Reshaping a helical minibinder against an SRPBCC family protein

A lone methionine sits in a loop at this binding site, surrounded by helical leucines, with a lysine-bearing strand nearby. The site belongs to an SRPBCC family protein from Pseudomonadota, and the binder is a 73-residue miniprotein that meets it with two helices.

Target sequence: MKLSDSIEISARPETVFSWFTNLDRNYREWHPDHRDSYWLKGDSLSPGSVLYAEEYLHGKLHKLRYQMTEVLPNRHARFRILGAIGLLVPRGEFRVEPTETGARFTATLYPRCGRLLRLLMPGRVQALITHQEEEGRNLKKLLESGD

Starting binder sequence: DDDDDEGLSPETRRKAKKLRKYYSRIISFLFDRIEELEDNPSEENDKLVRFLRRLFLRSLRIFRFRLRRILAQ

The two are predicted to dock like this:
């Protein structure tokens, strides 16, 4: 099972992806529930690098560690989620695809035993879905504002 | 998948709901405790985290197994 959200952005795929190469600096702008972010290991969006990121989800602050596993420039960044959150959602992907009018951004999370987690933690699963959708809309807004 | 539950007897639905409620509490407790310990790292807490992570994953497997047995009735 996966949780996926896609949105069309009127920007070049390279522009969308490059925003994520600076995610440590851009993380707070992505969503009002986001807080500090920085590279815990490495210094760039490359395999083996670990991004530390803080966000509120379902009313509680979470400290996340995203370990990059595969990065294909202008196409995707795949990651593992370490720590406690990784028990719920062990891995995910940001994907960028060219379209006639710009790019399609897709964020995907792969929950552990996804149907079981929906049964056991429905409020948290819904909060995650909503947060993903908001991130997509906010990214579109940021990149289409002509920065 | 939700409508698959519609073919279940009322007794089966009650058993599944009771099981879900029980394991929801266990899983939420374990998750919150693991997160709390990871926010306050130490040799002692790291040891507890490793144990509680195993217990978390085992609890999910047990829930799946018991739910499957209830639904197979």
């Amino acid at each position: 099972m996966k949780l996926s959200d896609s949105i069309e952005i009127s920007a070049r795929p390279e522009t969308v992806f490059s925003w994520f190469t600076n995610l440590d600096r851009n993380y707070r702008e992505w969503h009002p529930d986001h807080r500090d972010s920085y590279w815990l290991k490495g210094d760039s969006l490359s395999p083996g690098s670990v991004l530390y990121a803080e966000e509120y989800l379902h009313g509680k602050l979470h400290k996340l560690r995203y370990q990059m596993t595969e990065v294909l420039p202008n196409r995707h960044a795949r990651f593992r989620i370490l720590g406690a959150i990784g028990l719920l959602v062990p891995r995910g992907e940001f994907r960028v695809e060219p379209t006639e009018t710009g790019a399609r951004f897709t964020a995907t999370l792969y929950p552990r035993c996804g149907r079981l987690l929906r049964l056991l933690m429905p409020g948290r699963v819904q909060a995650l879905i909503t947060h993903q959708e908001e991130e997509g809309r906010n990214l579109k807004k940021l990149l289409e504002s002509g920065d | 998948d939700d409508d698959d539950d519609e073919g279940l007897s009322p007794e089966t639905r009650r058993k599944a709901k009771k099981l879900r409620k029980y394991y929801s509490r266990i899983i939420s407790f374990l998750f919150d405790r693991i997160e709390e310990l990871e926010d306050n790292p130490s040799e002692e807490n790291d040891k507890l985290v490793r144990f509680l992570r195993r217990l978390f994953l085992r609890s999910l497997r047990i829930f799946r197994f018991r739910l499957r047995r209830i639904l197979a009735q």

All structures and binding outcomes here are computed rather than measured. Each trial edits the template, meaning the best design so far, and is compared with it. Edited positions always belong to the binder.

Trial 1. The edit is R to A at position 53, in the second helix. The variant is predicted to bind the target about as well. Arginine touches target L87 and hydrogen-bonds to the backbone of target G83, while alanine keeps only the leucine contact. That bond seems dispensable, though a new salt bridge from binder D39 to target K63 may compensate. The template stays.

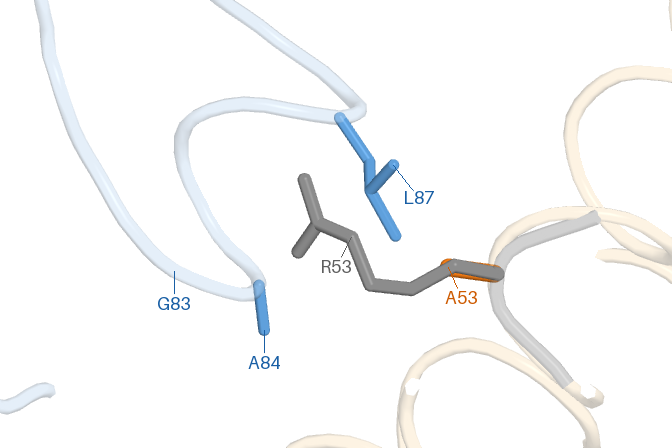
R to A at position 53 near target G83, A84 and L87, with the old side chain gray, the new one orange and target residues blue. The close-ups each come from a single predicted structure, whose polar contacts are dashed; the description keeps to bonds found in a majority of the models.

Trial 2. With S to H at position 28, in the first helix, predicted affinity rises. Serine only grazes target M121, whereas the histidine ring rests against both M121 and R124. The larger side chain probably fills space that serine leaves open. This variant becomes the template.

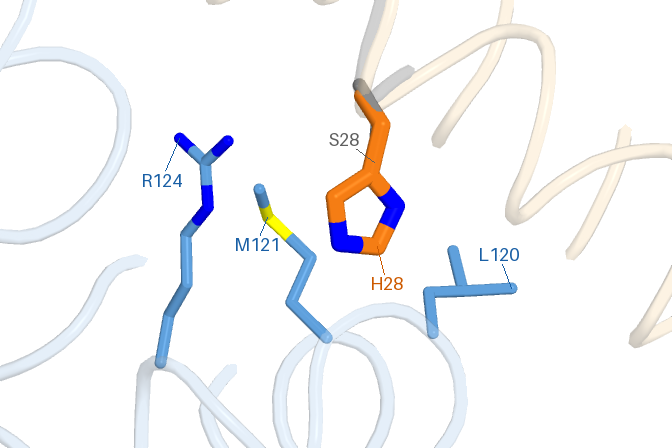
S to H at position 28, beside target L120, M121 and R124.

Trial 3. After E to D at position 35, L to M at 57 and F to H at 63, the binder is expected to bind far more loosely. Aspartate keeps the salt bridge to target K60 and the hydrogen bond to H62. On the second helix, methionine loses target L87 and histidine loses L119. A polar ring among leucines is a plausible cost, but no edit is tested alone, and none is kept.

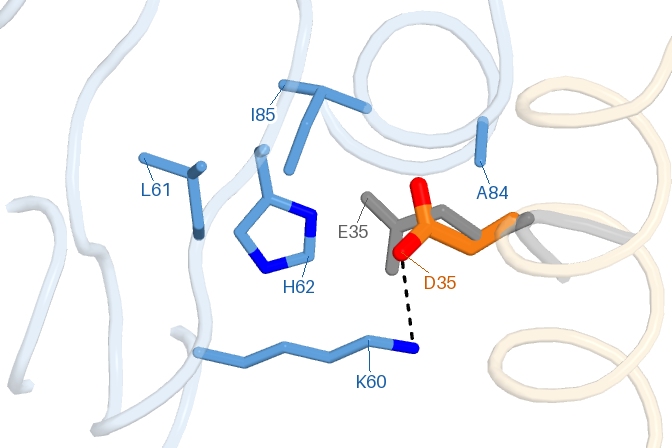
E to D at position 35, with target K60, H62 and A84.

Trial 4. F to Y at position 31, R to Q at 53 and F to L at 63 give a large predicted loss in affinity. Tyrosine, on the first helix, trades target I85 for M121 and R124. Glutamine drops the bond to target G83, and leucine no longer reaches L119. Since trial 1 tolerates losing that bond, suspicion falls more on the two phenylalanine replacements. The template is unchanged.

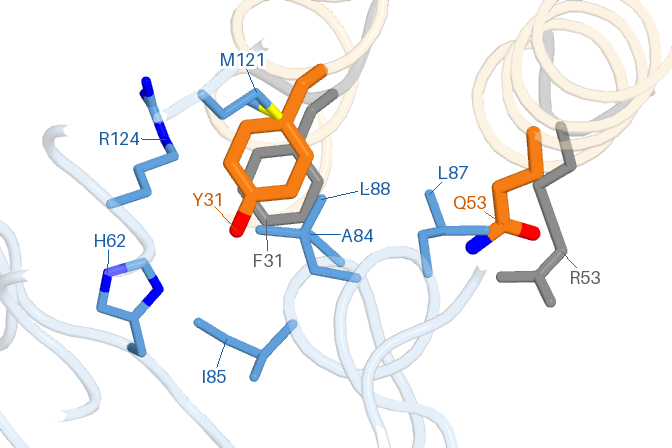
F to Y at position 31 and R to Q at 53, with target I85, L87, L88 and M121.

Trial 5. The variant with F to Y at position 56, L to F at 60 and F to G at 63, all in the second helix, is predicted to bind worse. The new phenylalanine meets target C113, L116 and L117, where leucine makes only glancing contact. However, tyrosine loses target L88, and glycine gives up L116, L119 and L120. Removing a ring and adding helix-destabilizing glycine may outweigh any gain. These edits are dropped.

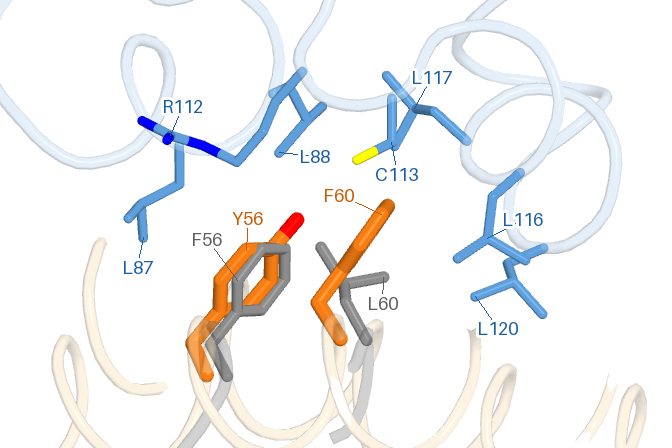
L to F at position 60 and F to Y at 56, with target L87, L88, C113, L116 and L117.

Trial 6. With E to P at position 35, L to I at 60 and F to A at 63, modelled affinity falls sharply. Isoleucine reaches target C113 and L117, but proline forfeits the polar links to K60 and H62, and alanine hardly reaches L116 and L120. Binder E38 also loses its hold on target G83 and A84. The losses are too scattered to blame on one edit, and the template stands.

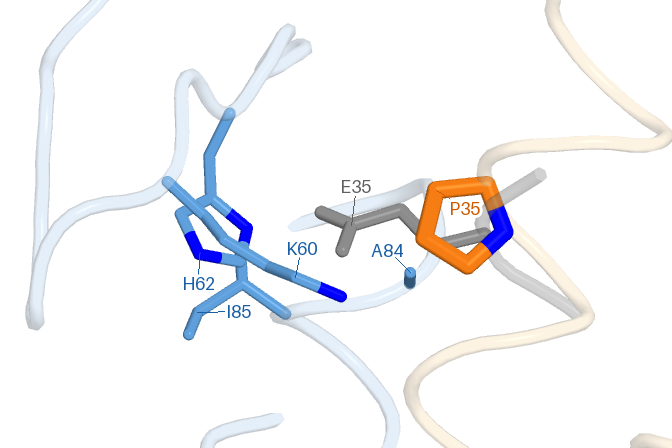
E to P at position 35, near target K60, H62 and A84.

Trial 7. After D to F at position 5, E to L at 35 and R to A at 53, the binder is predicted to bind tighter. Position 5, in the N-terminal loop, goes from no lasting contact to touching target L119. Leucine lies against target K60, H62 and A84, so nonpolar contact can apparently stand in for the salt bridge. Alanine again keeps target L87, and its earlier neutral result points toward the other edits. All three enter the template.

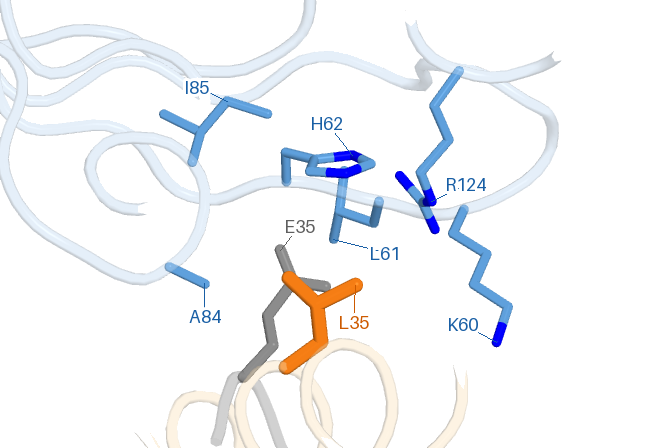
E to L at position 35, beside target K60, H62 and A84.

Trial 8. I to V at position 27, D to N at 39 and V to A at 49 give a computed gain in affinity. On the first helix, valine keeps isoleucine's contacts with target L120 and M121. Asparagine exchanges a salt bridge to target K63 for hydrogen bonds involving backbone, with L61 and K63. Alanine, on the second helix, just brushes target A84. The new bonds may anchor the binder to the strand, though their effect is not isolated. All three edits carry forward.

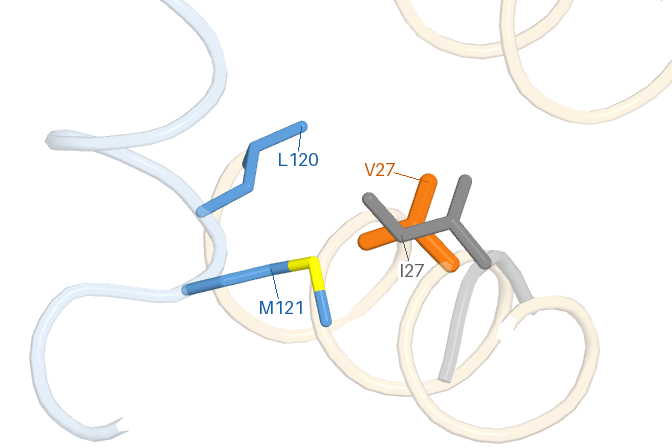
I to V at position 27, next to target L120 and M121.

Trial 9. The variant with H to N at position 28 is predicted to bind about as well. Asparagine preserves the contact with target M121 and adds a hydrogen bond to R124. Read alongside trial 2, this suggests that reaching the methionine matters more than having a ring. The template keeps histidine.

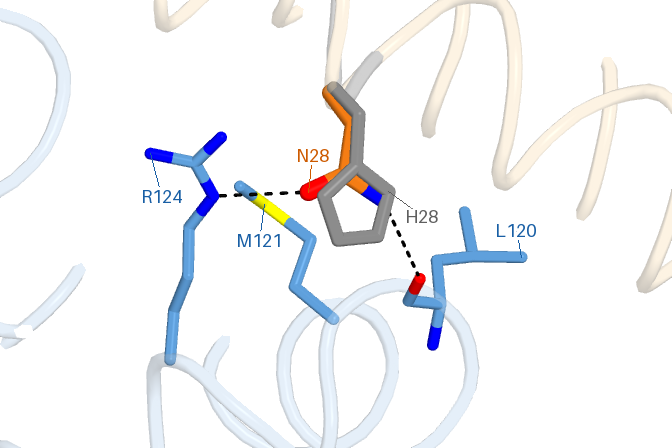
H to N at position 28, with target L120, M121 and R124.

Trial 10. With R to A at position 20, in the first helix, predicted affinity stays about where it was. Arginine lies along target L119 and L120, while alanine only skims L120. Other binder residues also cover these leucines, which may make the long side chain redundant. Arginine remains.

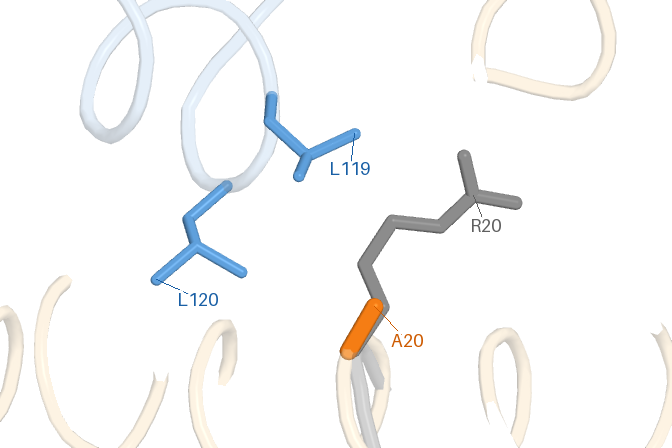
R to A at position 20, near target L119 and L120.

Trial 11. After V to Y at position 27, E to V at 38 and N to E at 39, all in the first helix, the binder is expected to bind much more loosely. Tyrosine still meets target L120 and M121. Valine touches target K63 and I85 but cannot make glutamate's hydrogen bond to the A84 backbone, and the new glutamate loses the bond to L61. Lost anchoring and crowding by tyrosine are both possible causes. Nothing is kept.

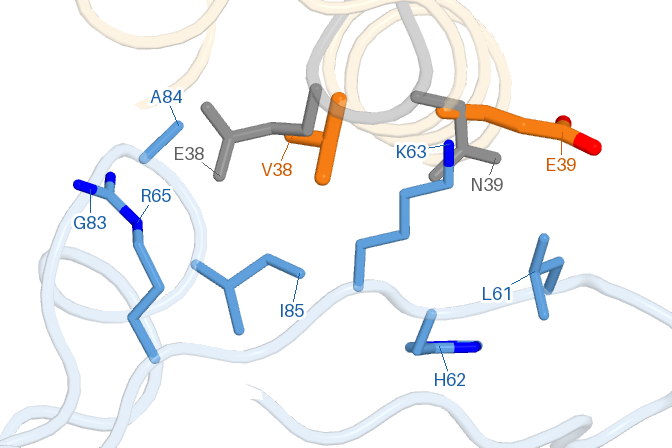
E to V at position 38 and N to E at 39, with target L61, K63, A84 and I85.

Trial 12. R to F at position 20, E to Q at 38 and A to L at 49 give a large modelled loss in affinity. Phenylalanine retains target L119 and L120, glutamine hydrogen-bonds to the backbone of K63, A84 and I85, and leucine presses on A84. Binder R50 loses target A84 and L87, perhaps displaced by the leucine, but the contacts do not clearly explain so large a drop. The template holds.

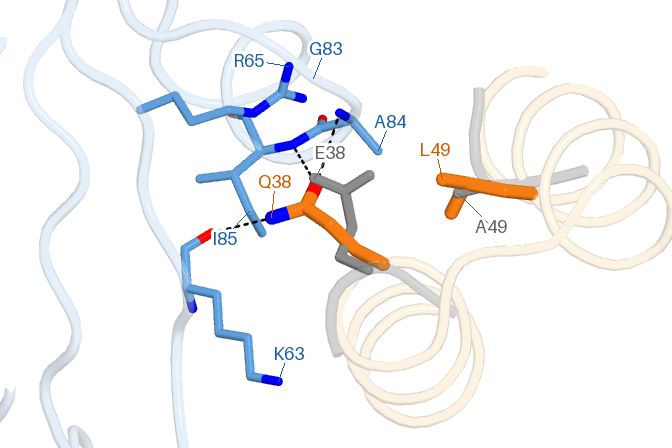
E to Q at position 38 and A to L at 49, with target K63, A84 and I85.

Trial 13. The variant with F to L at position 31, L to P at 35 and A to S at 53 is predicted to bind about as well. Leucine keeps target M121 but loses I85, L88 and R124, and proline retains only H62. Serine adds contact with target L88 and a hydrogen bond to the A84 backbone, while binder E36 forms a salt bridge with target K60. These gains may offset the losses. The template stays.

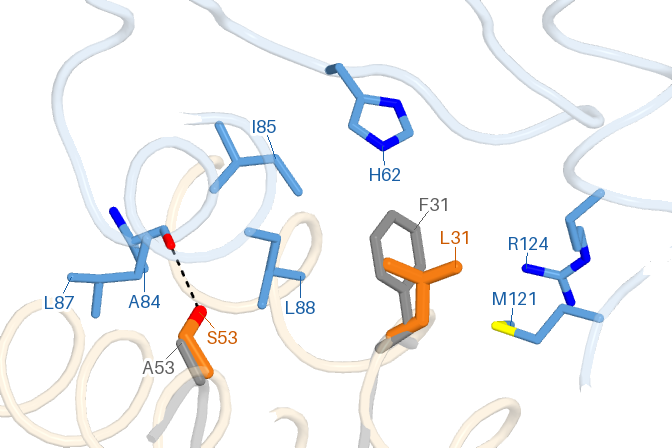
F to L at position 31 and A to S at 53, with target A84, I85, L88 and M121.

Trial 14. With N to R at position 39, computed affinity is essentially unchanged. Arginine preserves the hydrogen bonds to target L61 and K63 and adds side-chain contact with L61. Those bonds may matter more than the residue's size or positive charge. Asparagine is retained.

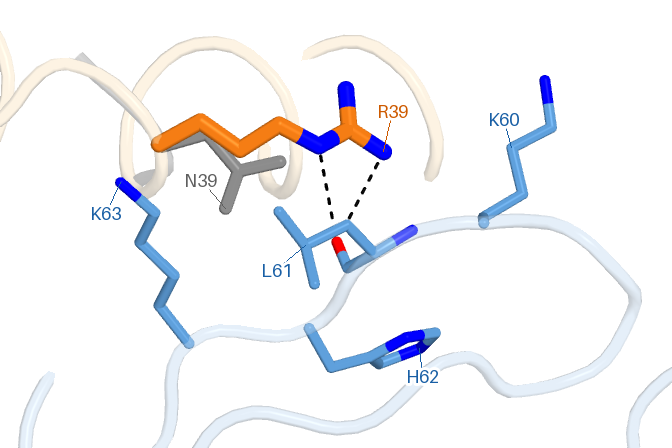
N to R at position 39, beside target L61 and K63.

Trial 15. After Y to R at position 23, D to Y at 32 and L to Y at 35, all in the first helix, the binder is predicted to bind more loosely. Positions 23 and 32 still touch target L120 and K60, respectively. Position 35 keeps target H62 but loses K60, and binder F31 slips off target I85. Two added rings may crowd the strand, or arginine may suit a leucine neighbor poorly. The edits are discarded.

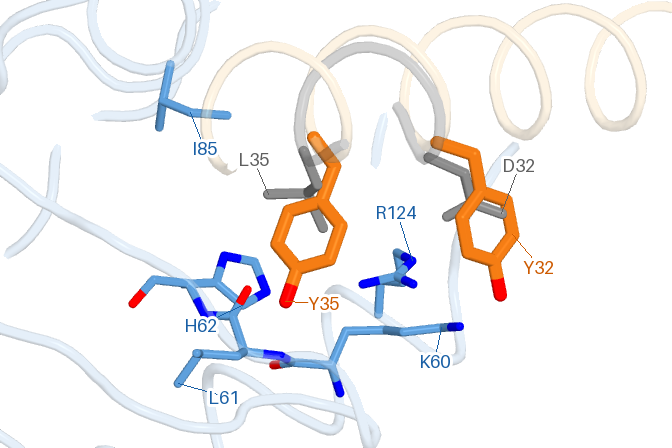
L to Y at position 35 and D to Y at 32, with target K60, H62 and I85.

Trial 16. F to Q at position 31, D to K at 32 and A to Y at 53 give a predicted loss in affinity. Glutamine hydrogen-bonds to target R124 but leaves I85 and L88, which tyrosine now touches. Lysine loses contact with target K60, possibly through charge repulsion. Tyrosine's broader coverage does not appear to make up for the other changes, and the template stays.

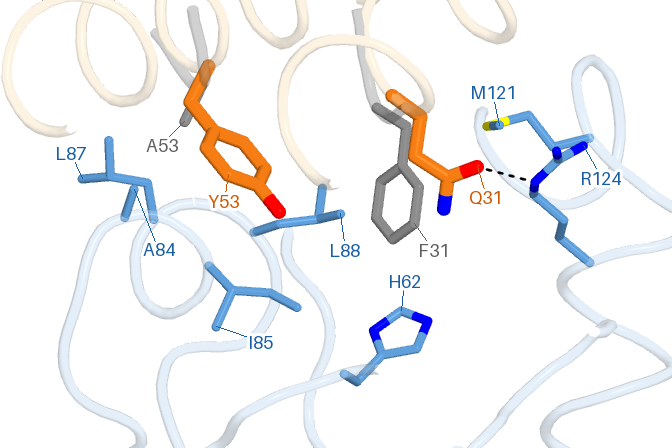
F to Q at position 31 and A to Y at 53, with target I85, L87, L88 and R124.

The best design comes from trial 8 and carries F5, V27, H28, L35, N39, A49 and A53. It is predicted to bind far better than the starting design, with a confidently modelled interface, although binder F5 no longer shows a steady contact.

Final binder sequence: DDDDFEGLSPETRRKAKKLRKYYSRIVHFLFDRILELENNPSEENDKLARFLARLFLRSLRIFRFRLRRILAQ

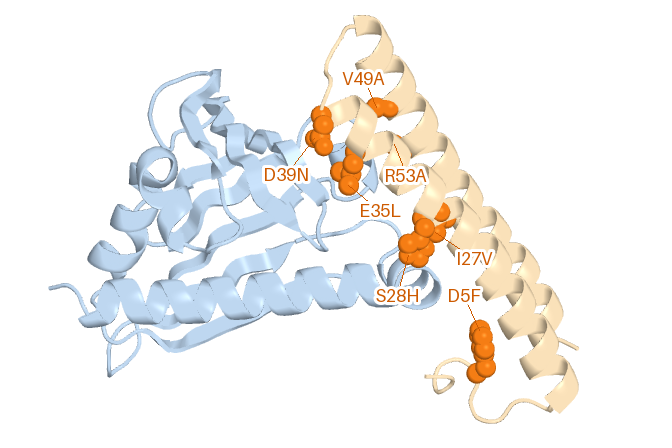
The final complex, with the target pale blue, the binder pale orange and side chains that differ from the start as orange spheres.

The predictions favor a hydrophobic center with polar anchors at its edge. Binder F31, F56, L57, L60 and F63 cover target I85, L88 and the stretch from R112 to M121. Every variant replacing binder F63 fares worse, though always alongside other edits. Position 31 tolerates leucine in one combination, while variants with tyrosine or glutamine there lose ground.

Near target M121, the predictions favor a modest aliphatic residue at binder position 27 and histidine or asparagine at 28. Toward the strand, they favor leucine at 35, asparagine or arginine at 39 for backbone hydrogen bonds, and keeping glutamate at 38 against target A84. Positions 20 and 53 can be small. On the weaker evidence of combined edits, avoid bulky residues at 27, 35 and 49, and positive charge at 32 facing target K60.